Residue replacements in a minibinder against a Bacillus AbrB family regulator

The target is an AbrB family transcriptional regulator from Bacillus.

Target sequence: MREKPVIQPFSEKREDQVRLTKVGGSIVITFHGEPIFFFPNQEAFEEYKKLTADAIRRKVGIIA

Starting binder: SRLARKFIRAYETWARSGVPTREELEIIIEVLSRSPNPRYRRLARKLRRFANGQATREELEEFYQDYRDALQALYREFLRRNQ

Predicted structure:
């Protein structure tokens, strides 16, 4: 398998789900019924983390 | 058919590993969306909506049983045809 997907816990937060789709991720249900966040590769997950950190900085007013 | 073989493998990987790959998810959506069964086509539309990032845990829990039943039924049907 040349690309390794990254799996993260499901979040009901609308902004998390919007970020997920922006980076090409998806909500996936496992065989046992557990929803998860699926990222096609590490690069997508890193971008998701960057967008999350940027959003936090905007909320608390921290610049650089 | 090639789509049926891909679906069989996708289902078996999902059952074995518990987590589908991106490619497997798209195969599942395609099979459901092409079904003559309108209930399966509705499941495909819901699954695509969830993949687009608008879902609650309650919606996913309510969806899961119908989804699992549909995939199991299709799996059994495709195996029977490709004996």
């Amino acid at each position: 398998m040349r690309e390794k997907p990254v799996i993260q816990p499901f979040s009901e937060k609308r902004e998390d789900q919007v970020r997920l789709t922006k980076v090409g991720g998806s909500i996936v249900i496992t065989f046992h019924g557990e929803p998860i966040f699926f990222f096609p590769n590490q690069e997508a997950f890193e971008e998701y983390k960057k967008l999350t950190a940027d959003a936090i900085r905007r909320k608390v007013g921290i610049i650089a | 058919s090639r789509l049926a073989r891909k679906f069989i493998r996708a289902y078996e990987t999902w059952a074995r590993s518990g987590v589908p790959t991106r490619e497997e998810l798209e195969i599942i959506i395609e099979v459901l969306s092409r079904s003559p069964n309108p209930r399966y086509r509705r499941l495909a539309r819901k699954l695509r909506r969830f993949a687009n990032g608008q879902a609650t845990r309650e919606e996913l829990e309510e969806f899961y049983q119908d989804y699992r039943d549909a995939l199991q039924a299709l799996y059994r049907e495709f195996l029977r045809r490709n004996q």

All structures and binding outcomes here are computed predictions, with no measured affinities behind them.

1. L25Q/L47Y is predicted to be beneficial and becomes the running best. The binder's Leu47, in helix 3, has no lasting contact with the target, whereas Tyr47 hydrogen-bonds to the backbone of target Ile27. Binder position 25 stays peripheral, and binder Pro20 loses its packing against target Val28. The tyrosine's reach and hydroxyl are the likelier source of the gain, but neither replacement is tested alone.

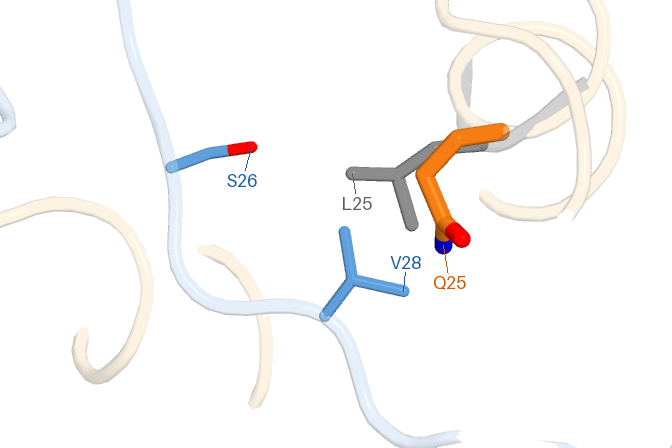
L25Q beside target Ser26 and Val28, with the old side chain in gray, the new one in orange and target residues in blue. Each close-up shows one of several predicted models, with close polar atoms joined by dashes; the text follows the consensus of the predictions, so the two can differ.

2. Y11M has a negative predicted effect and is dropped. Tyr11, in binder helix 1, only grazes target Phe31, and methionine makes no steady contact. A backbone hydrogen bond even appears between binder Ala51 and target Ile27, so the contacts explain the setback poorly.

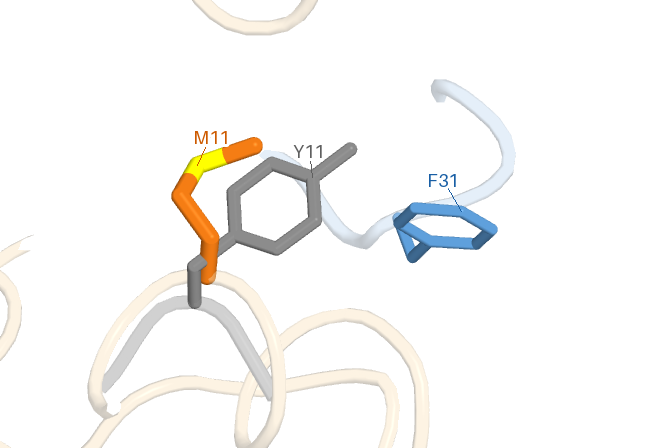
Y11M near target Phe31.

3. For A15R/L60I/R68K/D69N the predicted effect is positive, and all four replacements are kept. In binder helix 4, Lys68 lies against target Phe31 where arginine has no steady partner, Ile60 keeps target Phe10, Ile29 and Pro35 while giving up Ile27, and Asn69 stays off the interface. Binder Arg15 meets Phe31, as alanine does. Binder Tyr47 now both rests against target Ile29 and bonds to its backbone, and binder Ala55 gains target Phe10. Better coverage of this hydrophobic surface may be the reason, though no single replacement can be credited.

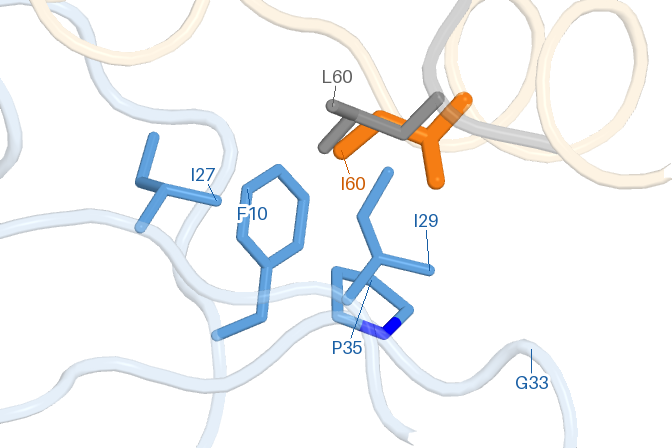
L60I among target Phe10, Ile27, Ile29, Gly33 and Pro35.

4. W14R/Y47P/F63L/Y64S is predicted to be strongly deleterious and is discarded. In the running best, all four binder aromatics engage target Ile29, with Trp14 and Tyr47 bonding to its backbone, while Tyr64 bonds to the backbone of target Phe31. The variant cannot be placed on the target with confidence, so its contacts are unknown. Removing so much ring surface and hydrogen bonding probably dismantles the interface, and proline may also distort helix 3.

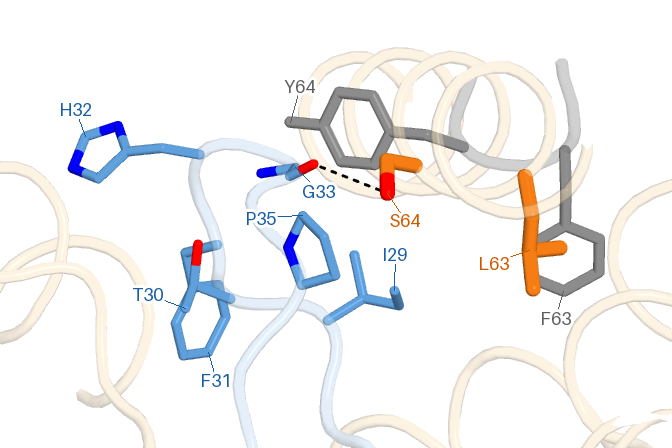
Y64S and F63L with target Ile29 through Gly33 and Pro35.

5. Y47E/A55R has a large negative predicted effect, leaving the running best unchanged. Binder Glu47 retains neither of tyrosine's interactions with target Ile29. In the binder loop between helices 3 and 4, Arg55 preserves the backbone hydrogen bond to target Gln17 but loses alanine's contact with target Phe10. Both replacements put charge where the partner is nonpolar, a plausible mismatch.

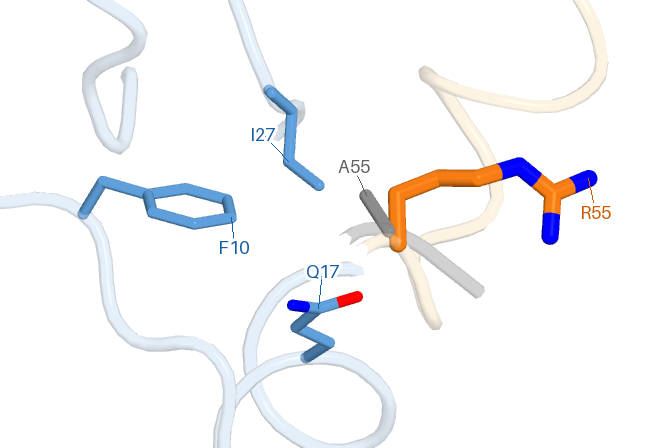
A55R with target Phe10, Gln17 and Ile27.

6. A51V is predicted to be deleterious and is not kept. Ala51, in binder helix 3, just brushes target Thr21, and Val51 forms a backbone hydrogen bond with that residue. However, binder Tyr47 loses its bond to the target Ile29 backbone. The bulkier, branched side chain may shift how the helix sits.

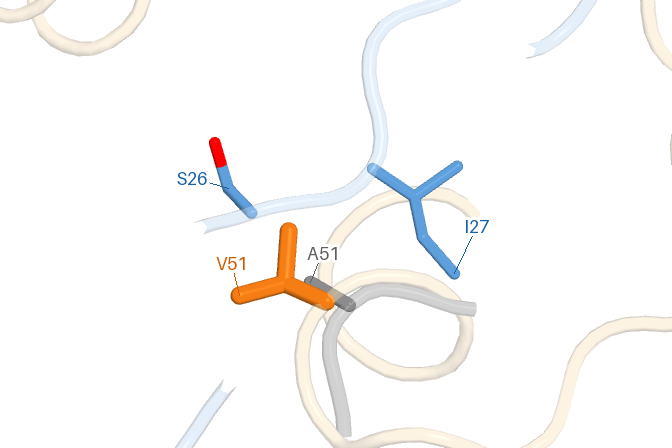
A51V next to target Ser26 and Ile27.

7. With R22H/I60N, the predicted effect is strongly negative, and the pair is rejected. Arg22, in binder helix 2, lies against target Phe38 and bonds to the Gly24 backbone, while histidine hardly reaches Phe38. Binder Asn60 keeps target Pro35 and bonds to the Gly33 backbone, but lets go of Phe10 and Ile29. Binder Tyr47 and Gln54 lose hydrogen bonds too, although Pro20 and Phe50 gain packing. A polar amide seems a poor substitute for isoleucine here, but His22 may share the blame.

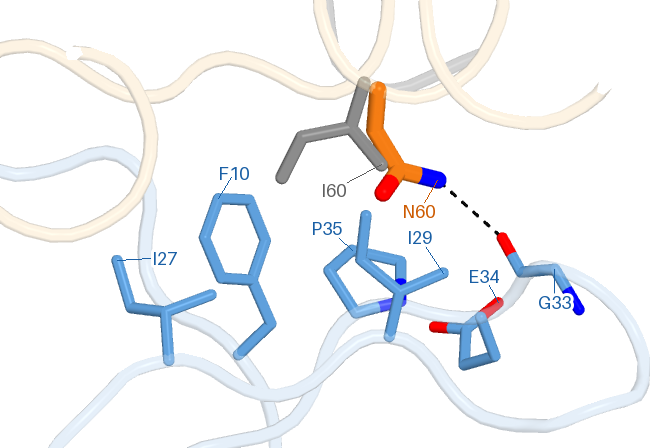
I60N among target Phe10, Ile27, Ile29, Gly33, Glu34 and Pro35.

8. Y11L/P20A/R22V/I60R is predicted to be highly deleterious and goes no further. No reliable bound arrangement emerges, leaving only the old contacts to reason from. Binder Tyr11 and Pro20 touch the target lightly, whereas Arg22 and Ile60 are well engaged. A long, charged arginine facing target Phe10, Ile29 and Pro35 is a natural suspect, though it is only one of four changes.

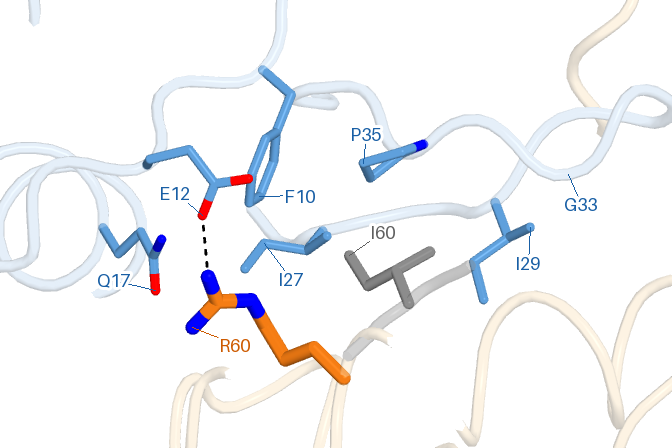
I60R with target residues including Phe10, Ile27, Ile29 and Pro35.

9. Q54D has a positive predicted effect and joins the running best. This binder loop position makes a backbone hydrogen bond to target Gln17 with either residue, so the contacts do not account for the gain. Aspartate often suits turns and might steady the loop, but that is conjecture.

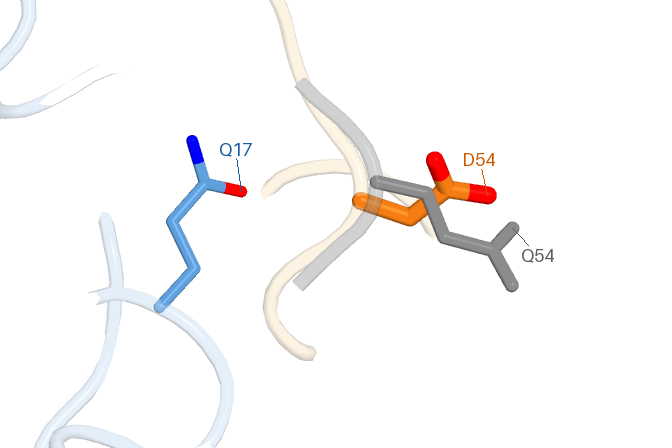
Q54D beside target Gln17.

10. A51L/N52L is predicted to be strongly deleterious and is set aside. In the current running best, binder Ala51 and target Ile27 share a hydrogen bond between their backbones. Leu51 loses it and leans on target Ser26, while binder Leu52 remains marginal. Binder Tyr47 switches its bond from target Ile29 to Ile27, binder Gly18 loses its backbone bond with target Phe31, and binder Arg22 comes off target Phe38. Such distant changes suggest that the added bulk displaces the binder as a whole.

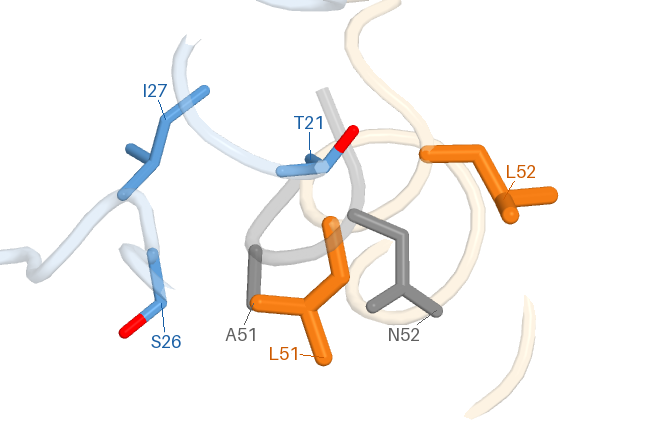
A51L and N52L with target Thr21, Ser26 and Ile27.

11. A51V, now tried with Asp54 present, has a large negative predicted effect, so alanine stays. Binder Val51 loses the backbone pairing with target Ile27 and only skims Thr21, Ser26 and Ile27. Binder Tyr47 again loses its bond to target Ile29, and new contacts from binder Gln25 to target Ser26 and Val28 do not compensate. Together with trials 6 and 10, this suggests that position 51 must be small for helix 3 to seat closely.

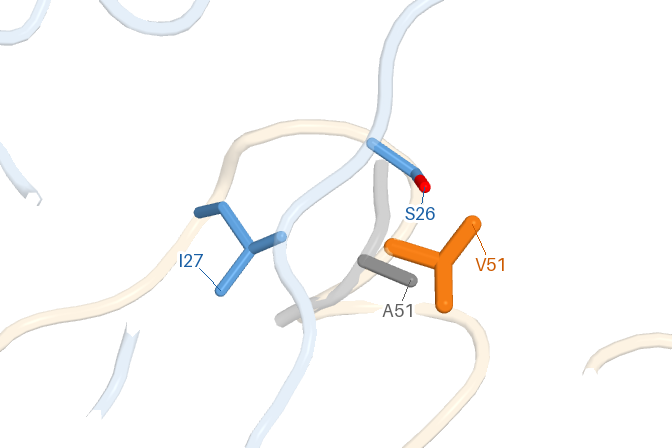
A51V alongside target Ser26 and Ile27.

12. The predicted effect of F50V/D54P/A55G/R57E is strongly negative, and none of the four is retained. Binder Arg57 lies along target Phe10 and Glu12 and forms a salt bridge with Glu34. Glu57 keeps the backbone bond to Glu12 and touches target Pro35, but forfeits the bridge and brings a like charge close to Glu12. Binder Gly55 loses target Phe10, Pro54 trades a hydrogen bond for packing against target Arg14 and Gln17, and Val50 stays marginal. Charge reversal is a likely contributor, but binder Tyr47 also disengages from target Ile29.

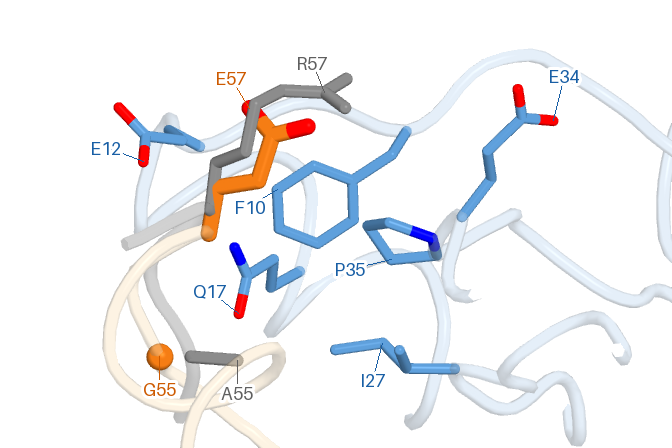
R57E and A55G with target Phe10, Glu12, Gln17, Ile27, Glu34 and Pro35.

13. G53N/T56K is predicted to be deleterious, and the running best stands. Both original binder loop residues make only glancing contacts. Asn53 settles against target Gln17 and Val18 and hydrogen-bonds to Thr21, Lys56 meets target Glu12, and binder Tyr47 adds a bond to the target Ile27 backbone. These gains do not explain the result. Possibly the loop relies on a backbone shape that glycine adopts most easily.

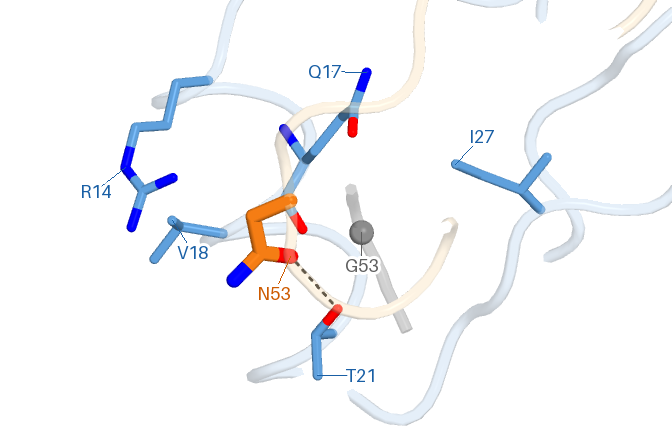
G53N among target Arg14, Gln17, Val18, Thr21 and Ile27.

14. Y11W/R22Y/T56I/Y64F has a negative predicted effect and is not carried forward. Binder Phe64 covers the same target residues as tyrosine but, lacking the hydroxyl, cannot bond to the Phe31 backbone. Binder Tyr22 keeps target Phe38 but not Pro40, which Arg22 reaches in the running best. Binder positions 11 and 56 stay peripheral, and Arg57 no longer lies along target Glu12. The missing hydroxyl is a reasonable but unproven cause.

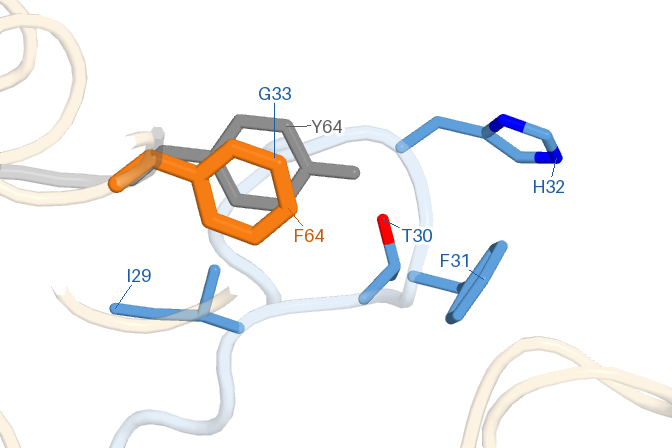
Y64F against target Ile29 through Gly33.

15. Y47M/N52S/D54E/K68E is predicted to be highly deleterious and is discarded. Binder Met47 only brushes target Ile27 and Ile29, without tyrosine's hydrogen bond, and binder Glu68 largely loses lysine's contact with target Phe31. Binder Ser52 and Glu54 make the same contacts as their predecessors. The changes at 47 and 68 look most suspect, although trial 9 shows that position 54 can matter without altering contacts.

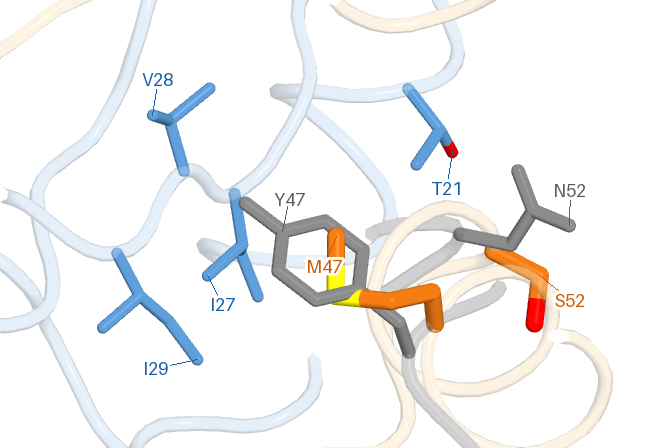
Y47M and N52S with target Thr21, Ile27, Val28 and Ile29.

16. For Y11F/R15L the predicted effect is strongly negative, and neither replacement is kept. Binder Phe11 still grazes target Phe31, and Leu15 sits against that ring as arginine does. Binder Pro20 and Gln25 even gain contacts with target Val28 and Ser26, respectively, so the drop has no clear explanation in the contacts. Losing a cation beside the aromatic ring, or polarity from the surface of helix 1, might contribute.

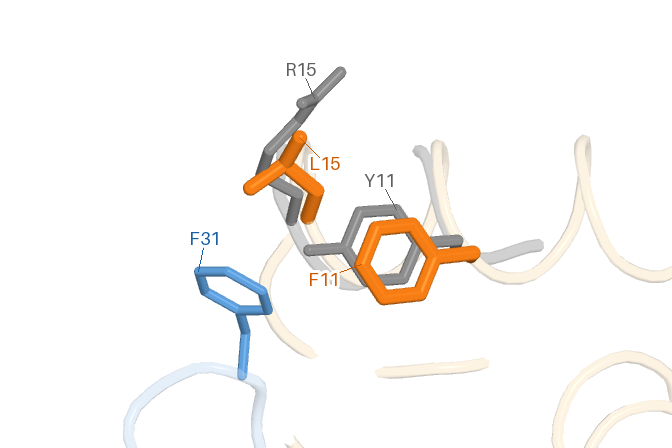
R15L and Y11F around target Phe31.

The overall best design comes from trial 9 and carries A15R/L25Q/L47Y/Q54D/L60I/R68K/D69N. It is predicted to be far better than the starting binder, and its interface is modelled with confidence.

Final binder: SRLARKFIRAYETWRRSGVPTREEQEIIIEVLSRSPNPRYRRLARKYRRFANGDATREEIEEFYQDYKNALQALYREFLRRNQ

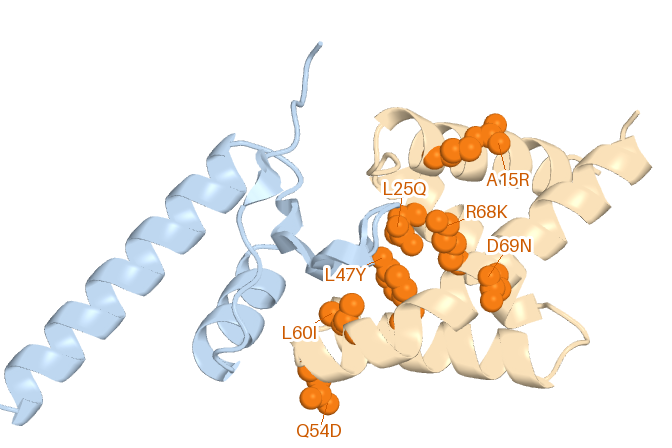
The final complex, with the target in pale blue, the binder in pale orange and side chains that differ from the start as orange spheres.

The predictions favor a binder that covers the target's hydrophobic surface around Ile29 and Phe31 while hydrogen-bonding to the backbone there. Binder Trp14, Tyr47 and Tyr64 do both, as aromatics carrying a hydrogen-bond donor. Binder Phe63 and Ile60 add nonpolar packing at Ile29, with Ile60 also reaching target Phe10 and Pro35, and binder Val19 covers target Ile7, Ile36 and Phe38.

Around this core, the favored design has long, basic side chains: Arg15 and Lys68 at target Phe31, Arg22 at target Phe38 and Pro40, and Arg57 at target Glu12 and Glu34. Small residues sit where the backbones pair, binder Gly18 with target Phe31 and binder Ala51 with target Ile27. The binder loop does best with Gly53, Asp54 and Ala55, the last two bonding through their backbone to target Gln17.

Single replacements argue against valine at binder position 51 and methionine at 11. With less certainty, the combined trials disfavor leucine at 51, polar or charged residues at 60, acidic residues at 57 or 68, leucine at 15, and replacing Tyr47 or Tyr64. The predictions also give no reward for extra peripheral contacts when they come at the cost of the central hydrogen bonds to the target's backbone.